The target is the quinol monooxygenase YgiN, from Bacteroidota.

Target sequence: MPINLTVVFKSKPEHIEDVRAMLLNLVEKSREEKACLQYDLHHGTKNPEIFIFHEIWESQEGLDLHDQQPYIKKLVAEIPALIQEPAAIYHTELLNL

Starting minibinder: DEETETEKVKRLAREGVEALENGESVEEVERILSSLDPEEGEYYVWKVVWAVENGLDALALFF

Modelled complex:
């Protein structure tokens, strides 16, 4: 079964532009992965520190391989200095038919 | 029998959560997670501490 994720990053106010650029690069790279079915980034309109991903992965195996990518490891190493709290990850399912 | 990198992170994160719940220090969490690459380990220590402080299951924070 596909894996549906909603991921929330809360940028430090002074780093909004850096986080935006970093996360857009992540969209580009993630969409190249075969297992990636959806990878959309939303920026908070009333809360400019908020960035939200809506992701669909083909399988848990595909998501695990994504988590091991060099560009993900680089993100994990660099992003803590730019955000107020660790990224929140929600596993979800679509309720509407 | 090879544990994947993701399985290792989950196992160590759970151990870190249990340590904090048993009243151990953040230093003990750092020790538990010390086998991870230093920069990744620092982030995961932060996630573990933050999850316990906010009552969240640390495993839910690693996907």
């Amino acid at each position: 079964m596909p894996i549906n994720l909603t991921v929330v990053f809360k940028s430090k106010p002074e780093h909004i532009e850096d986080v935006r650029a970093m996360l857009l690069n992540l969209v580009e790279k993630s969409r190249e992965e075969k297992a990636c079915l959806q990878y959309d980034l939303h920026h908070g309109t009333k809360n400019p520190e908020i960035f939200i991903f809506h992701e669909i992965w083909e399988s848990q195996e595909g998501l695990d391989l994504h988590d091991q990518q060099p560009y993900i490891k680089k993100l994990v190493a660099e992003i803590p200095a730019l955000i107020q709290e660790p990224a929140a990850i929600y596993h979800t399912e679509l309720l509407n038919l | 029998d090879e544990e994947t990198e993701t399985e290792k992170v989950k196992r160590l994160a759970r151990e870190g959560v249990e340590a904090l719940e048993n009243g151990e220090s953040v230093e003990e969490v750092e020790r538990i997670l010390s086998s991870l690459d230093p920069e990744e380990g620092e982030y995961y220590v932060w996630k573990v501490v933050w999850a316990v402080e906010n009552g969240l299951d640390a495993l839910a924070l690693f996907f």

All structures and binding effects here are model predictions, and experiments might show otherwise.

## L61I and F63S

The double mutant L61I, F63S is predicted to bind more weakly than the starting design. In the binder's tail, Leu61 only grazes the target's Ala87 and Ile89, and Phe63 its Asp67, Ile89 and His91. The mutant cannot be placed reliably, and such light contacts do little to explain why.

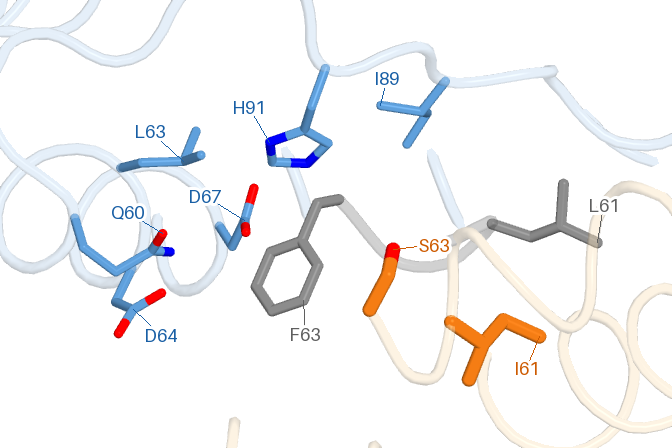
L61I and F63S overlaid on the starting pose, with old side chains gray, new ones orange, and target residues including Asp67, Ile89 and His91 blue. The close-ups each come from a single predicted structure, whose polar contacts are dashed; the text follows the consensus of the predictions, so the two can differ.

## Y43F

Y43F is much less likely to bind, by the model. Tyr43, on the binder's third helix, rests against the target's Val76, Pro80 and Pro86 and hydrogen bonds to the backbone of its Ala87. Phenylalanine keeps the ring but lacks the hydroxyl, and no dependable pose emerges, suggesting that the hydrogen bond helps anchor the helix.

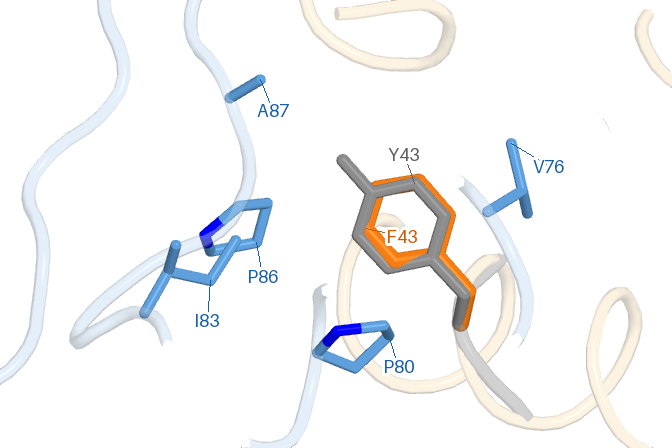
Y43F overlaid on the starting pose, near the target's Val76, Pro80, Pro86 and Ala87.

## Y43A

Y43A also ranks far below the starting design. Alanine removes both the hydrogen bond and the ring that covers the target's valine and prolines. A methyl group is probably too small for that nonpolar patch, and the binder's placement becomes uncertain.

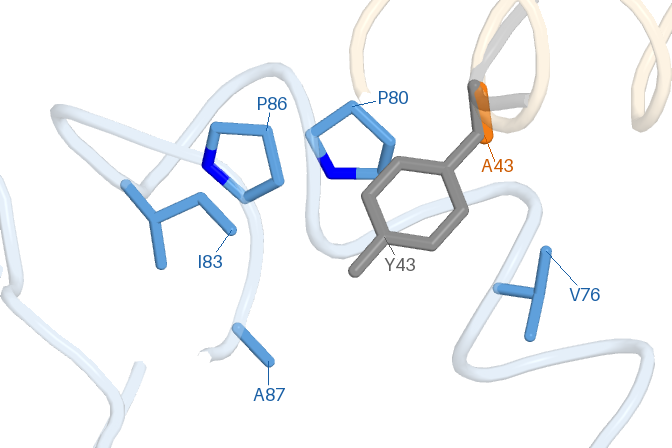
Y43A superimposed on the starting pose, beside the target's Val76, Pro80 and Pro86.

## Y43I

Y43I is predicted to impair binding severely, again without a clear pose. Isoleucine offers hydrophobic bulk, but it is branched and its side chain cannot hydrogen bond. Together, the three replacements suggest that this site needs tyrosine's hydroxyl, held out on a ring toward the target backbone.

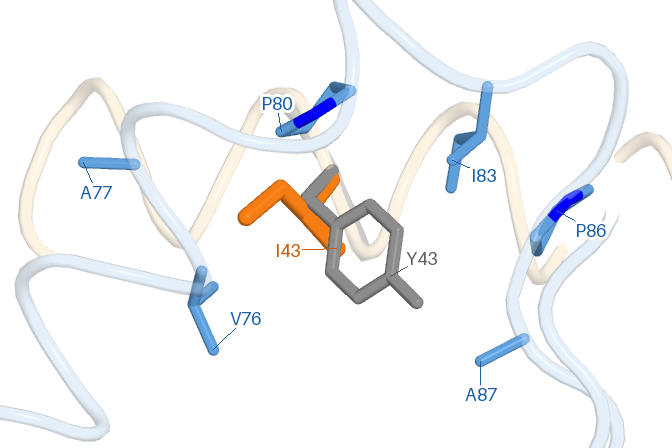
Y43I laid onto the starting pose, with the target's Val76, Pro80, Pro86 and Ala87.

## W50H

W50H is predicted to bind more tightly and becomes the current lead. Farther along the binder's third helix, Trp50 lies against the target's Glu85 and Pro86, whereas the smaller histidine keeps only Pro86. Elsewhere, binder Lys10 gains a salt bridge to target Asp64, and binder Glu40 and Tyr44 settle against target Lys73 and Val76, respectively. The benefit may come from a shift in how the whole binder sits.

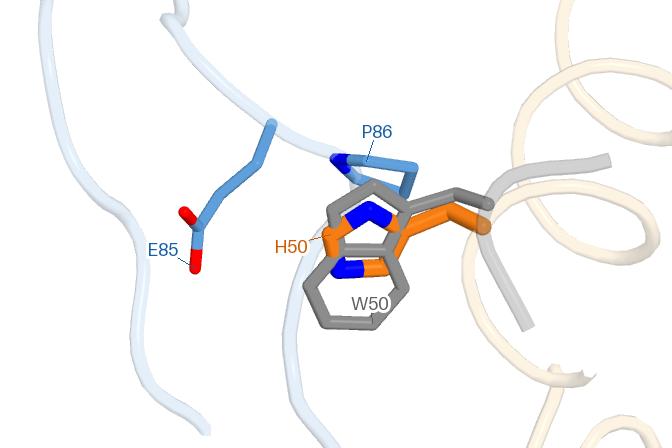
W50H beside the target's Glu85 and Pro86.

## E39D

E39D leaves predicted binding about the same and is not kept. On the binder's third helix, both glutamate and the shorter aspartate touch the target's Ala77. With charge and contact preserved, the difference in length seems to matter little.

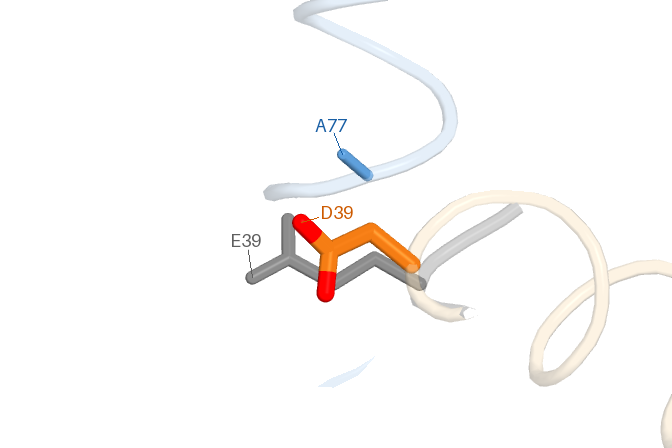
E39D next to the target's Ala77.

## F63Y

F63Y ranks lower than the current lead. In that lead, binder Phe63 is modelled as much more engaged than at the start, nestling among the target's Val7, Phe9, Leu75, Ala87 and Ile89 while its backbone hydrogen bonds to target Tyr39 and His66. Burying a hydroxyl in this greasy pocket may be costly, though the mutant gives no trustworthy pose to check.

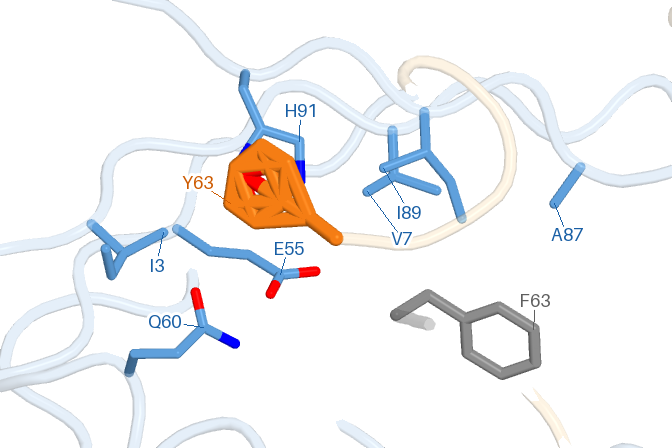
F63Y overlaid on the lead's pose, near the target's Val7, Glu55, Ala87 and Ile89.

## E40L and A60F

Together, E40L and A60F are predicted to impair binding. On the binder's third helix, Glu40 touches the target's Lys73 and Val76, while leucine keeps only Val76. In the tail, Phe60 retains alanine's contact with target Ile89 and adds His91, but binder Phe63 loses touch with Ile89. The added ring may crowd the tail, although either mutation could be responsible.

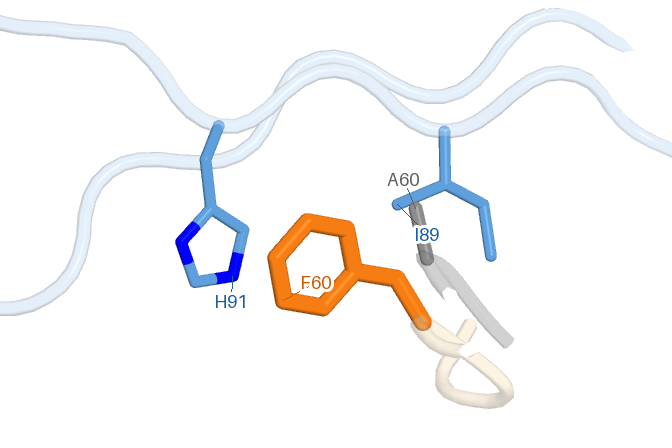
A60F beside the target's Ile89 and His91.

## H50N and F62Y

The H50N, F62Y mutant is less likely to bind, by the model. In the current lead, binder His50 leans on target Pro86, and the tail's Phe62 on target Asp67. Asparagine removes a ring from the first site and tyrosine enlarges the second. The mutant's pose is uncertain, and the two effects cannot be separated.

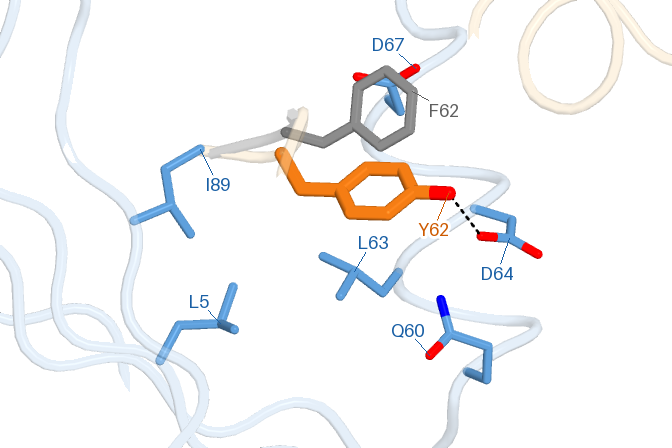
F62Y near the target's Leu63, Asp64 and Asp67.

## H50Y and F62S

H50Y with F62S is predicted to bind much more tightly, and both mutations carry forward. Binder Tyr50 spans the target's Glu85 and Pro86, regaining the contact histidine lacks. Where Phe62 simply rests on target Asp67, serine hydrogen bonds to it and also touches target Leu63. Binder Tyr43 adds target Ile79, while binder Glu39 and Phe63 loosen from target Ala77 and Val7, respectively.

An aromatic ring suits a proline surface, and a small hydroxyl-bearing residue suits a carboxylate, so either mutation or both could supply the gain.

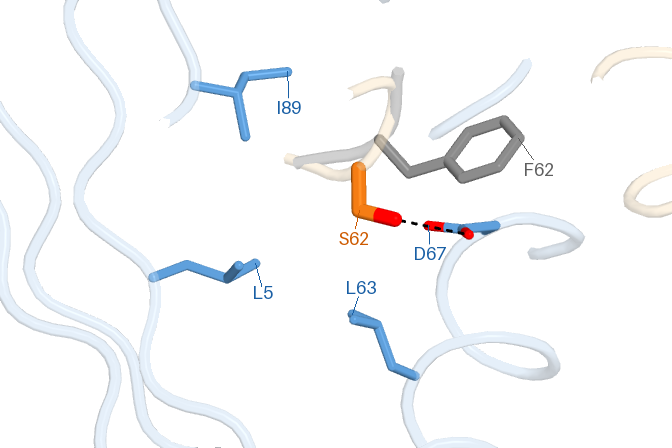
F62S with the target's Leu5, Leu63, Asp67 and Ile89.

## E39D and K47M

Combining E39D and K47M ranks lower than the new lead. Binder position 39 only brushes the target with either side chain. Lys47, also on the third helix, lies along target Pro86 and hydrogen bonds to the backbone of Ala87, but methionine keeps only the proline contact. Binder Thr6 also loses its hydrogen bond to target Gln68. Since E39D is neutral in the earlier lead, K47M is the likelier cause.

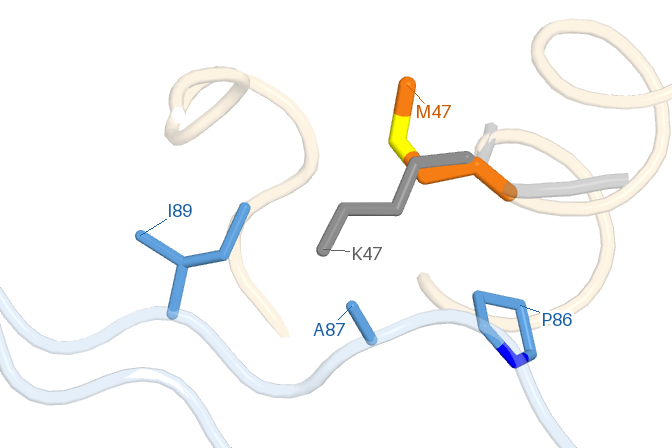
K47M near the target's Pro86, Ala87 and Ile89.

## E40L and A60G

E40L paired with A60G is predicted to weaken binding sharply. In the current lead, binder Glu40 meets target Lys73 and Val76, and binder Ala60 meets target Ile89. The mutant finds no convincing placement. Glycine removes the contacting methyl group and may make the tail floppier, but its effect is entangled with that of E40L.

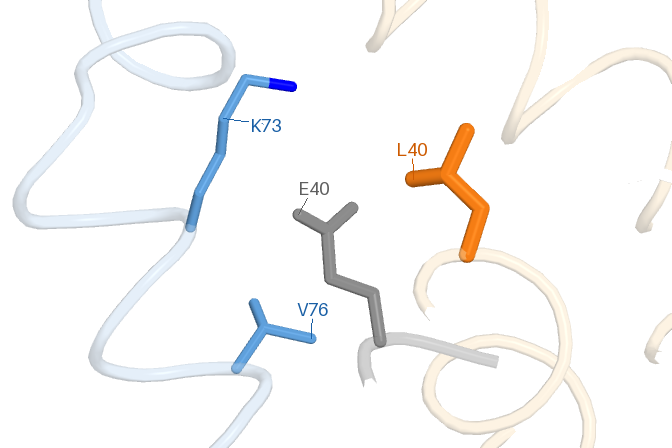
E40L superimposed on the lead's pose, by the target's Lys73 and Val76.

## L59E

L59E is far less likely to bind, by the model. Binder Leu59 sits in the tail without any consistent target contact, and the mutant has no reliable pose, so contacts do not explain the result. Perhaps leucine holds the tail against the binder's own body in a way that charged glutamate cannot.

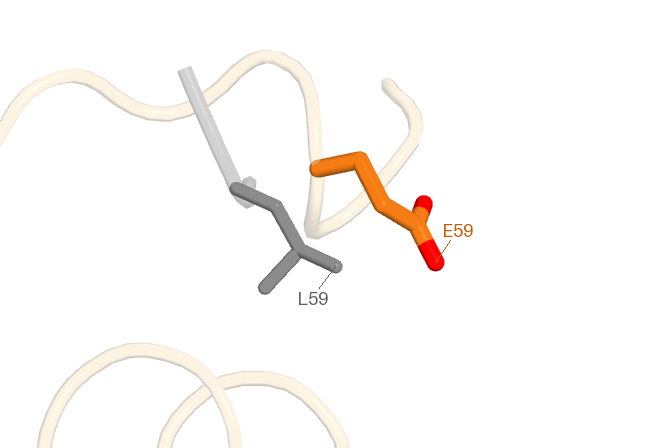
L59E overlaid on the lead's pose, with no target residue close enough to draw.

## E18R and E40L

The E18R, E40L mutant ranks far lower than the current lead. Position 18, on the binder's first helix, makes no lasting target contact before or after, and Leu40 still touches target Lys73 and Val76. The losses lie elsewhere: binder Glu5's salt bridge to target Lys73, binder Thr6's hydrogen bond to target Gln68, and binder Tyr43's contact with target Ile79. This suggests that the pair shifts the helices indirectly.

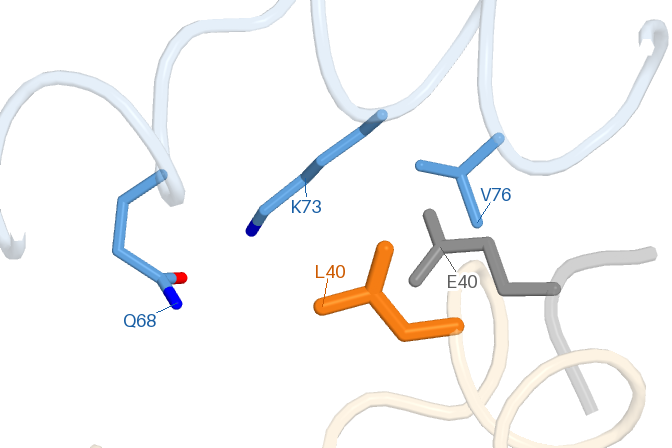
E40L near the target's Gln68, Lys73 and Val76.

## K47M

On its own, K47M is predicted to bind more weakly. Methionine again preserves the contact with target Pro86 but gives up the hydrogen bond to the Ala87 backbone. With the mutation isolated, there is better reason to think that lysine's amino group contributes something a nonpolar chain cannot.

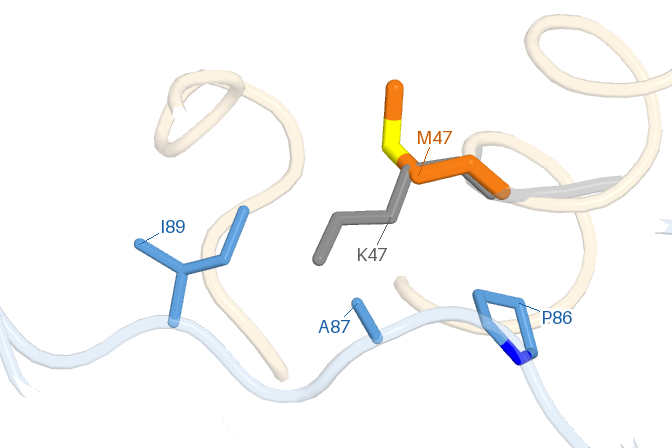
K47M beside the target's Pro86, Ala87 and Ile89.

## T6V and E40L

T6V with E40L is predicted to improve binding, and both are kept. On the binder's first helix, valine trades threonine's hydrogen bond to target Gln68 for close contact with Asp67 and Gln68. Binder Leu40 retains target Lys73 and Val76 and adds Ala77. Binder Glu42 also reaches target Pro80, while binder Phe63 leaves target Ile89.

Both new side chains may fit well against the carbon-rich parts of the target's helical surface. However, E40L ranks lower with its other three partners and T6V is never tested alone, so the credit belongs to the pair.

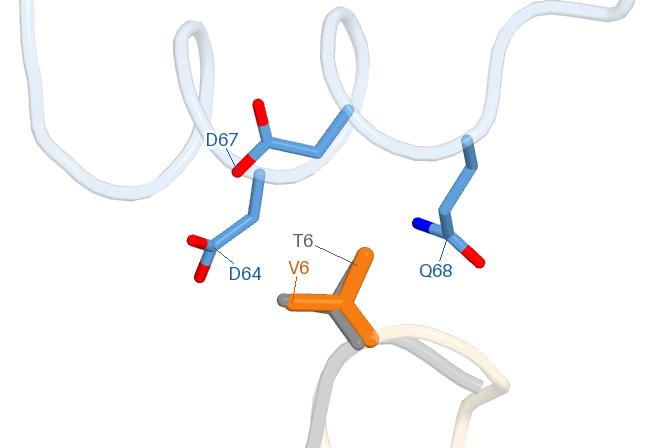
T6V near the target's Asp64, Asp67 and Gln68.

## What YgiN wants from a binder

The best design carries T6V, E40L, W50Y (by way of histidine) and F62S, and ranks far higher than the start.

Final sequence: DEETEVEKVKRLAREGVEALENGESVEEVERILSSLDPELGEYYVWKVVYAVENGLDALALSF

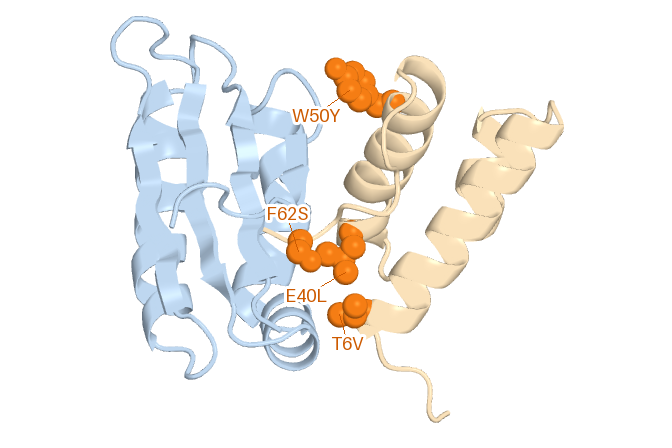
The final complex, with the target pale blue, the binder pale orange and side chains that differ from the start as orange spheres.

The predictions favor a binder helix laid across the target from Val76 to Ala87. Its clearest requirement is Tyr43, whose ring covers nonpolar residues while its hydroxyl reaches the target's Ala87 backbone. Binder Lys47 bonds to the same residue and is preferred over methionine. Binder Trp46 makes broad contact here but is never varied, and position 50 appears to suit a single aromatic ring against target Pro86.

In the binder's tail, the model favors Phe63 in the hydrophobic pocket and, alongside Tyr50, a small polar Ser62 facing target Asp67. Binder Val6 and Leu40 are favored together, while Glu5 and Lys10 form salt bridges with the target's Lys73 and Asp64.

The predictions argue against removing the hydrogen-bonding groups at binder positions 43 and 47, adding a hydroxyl at 63, or placing glutamate at 59, even though that position lacks direct contact. Ala60 also looks safer than glycine or phenylalanine, though both are tested only with E40L.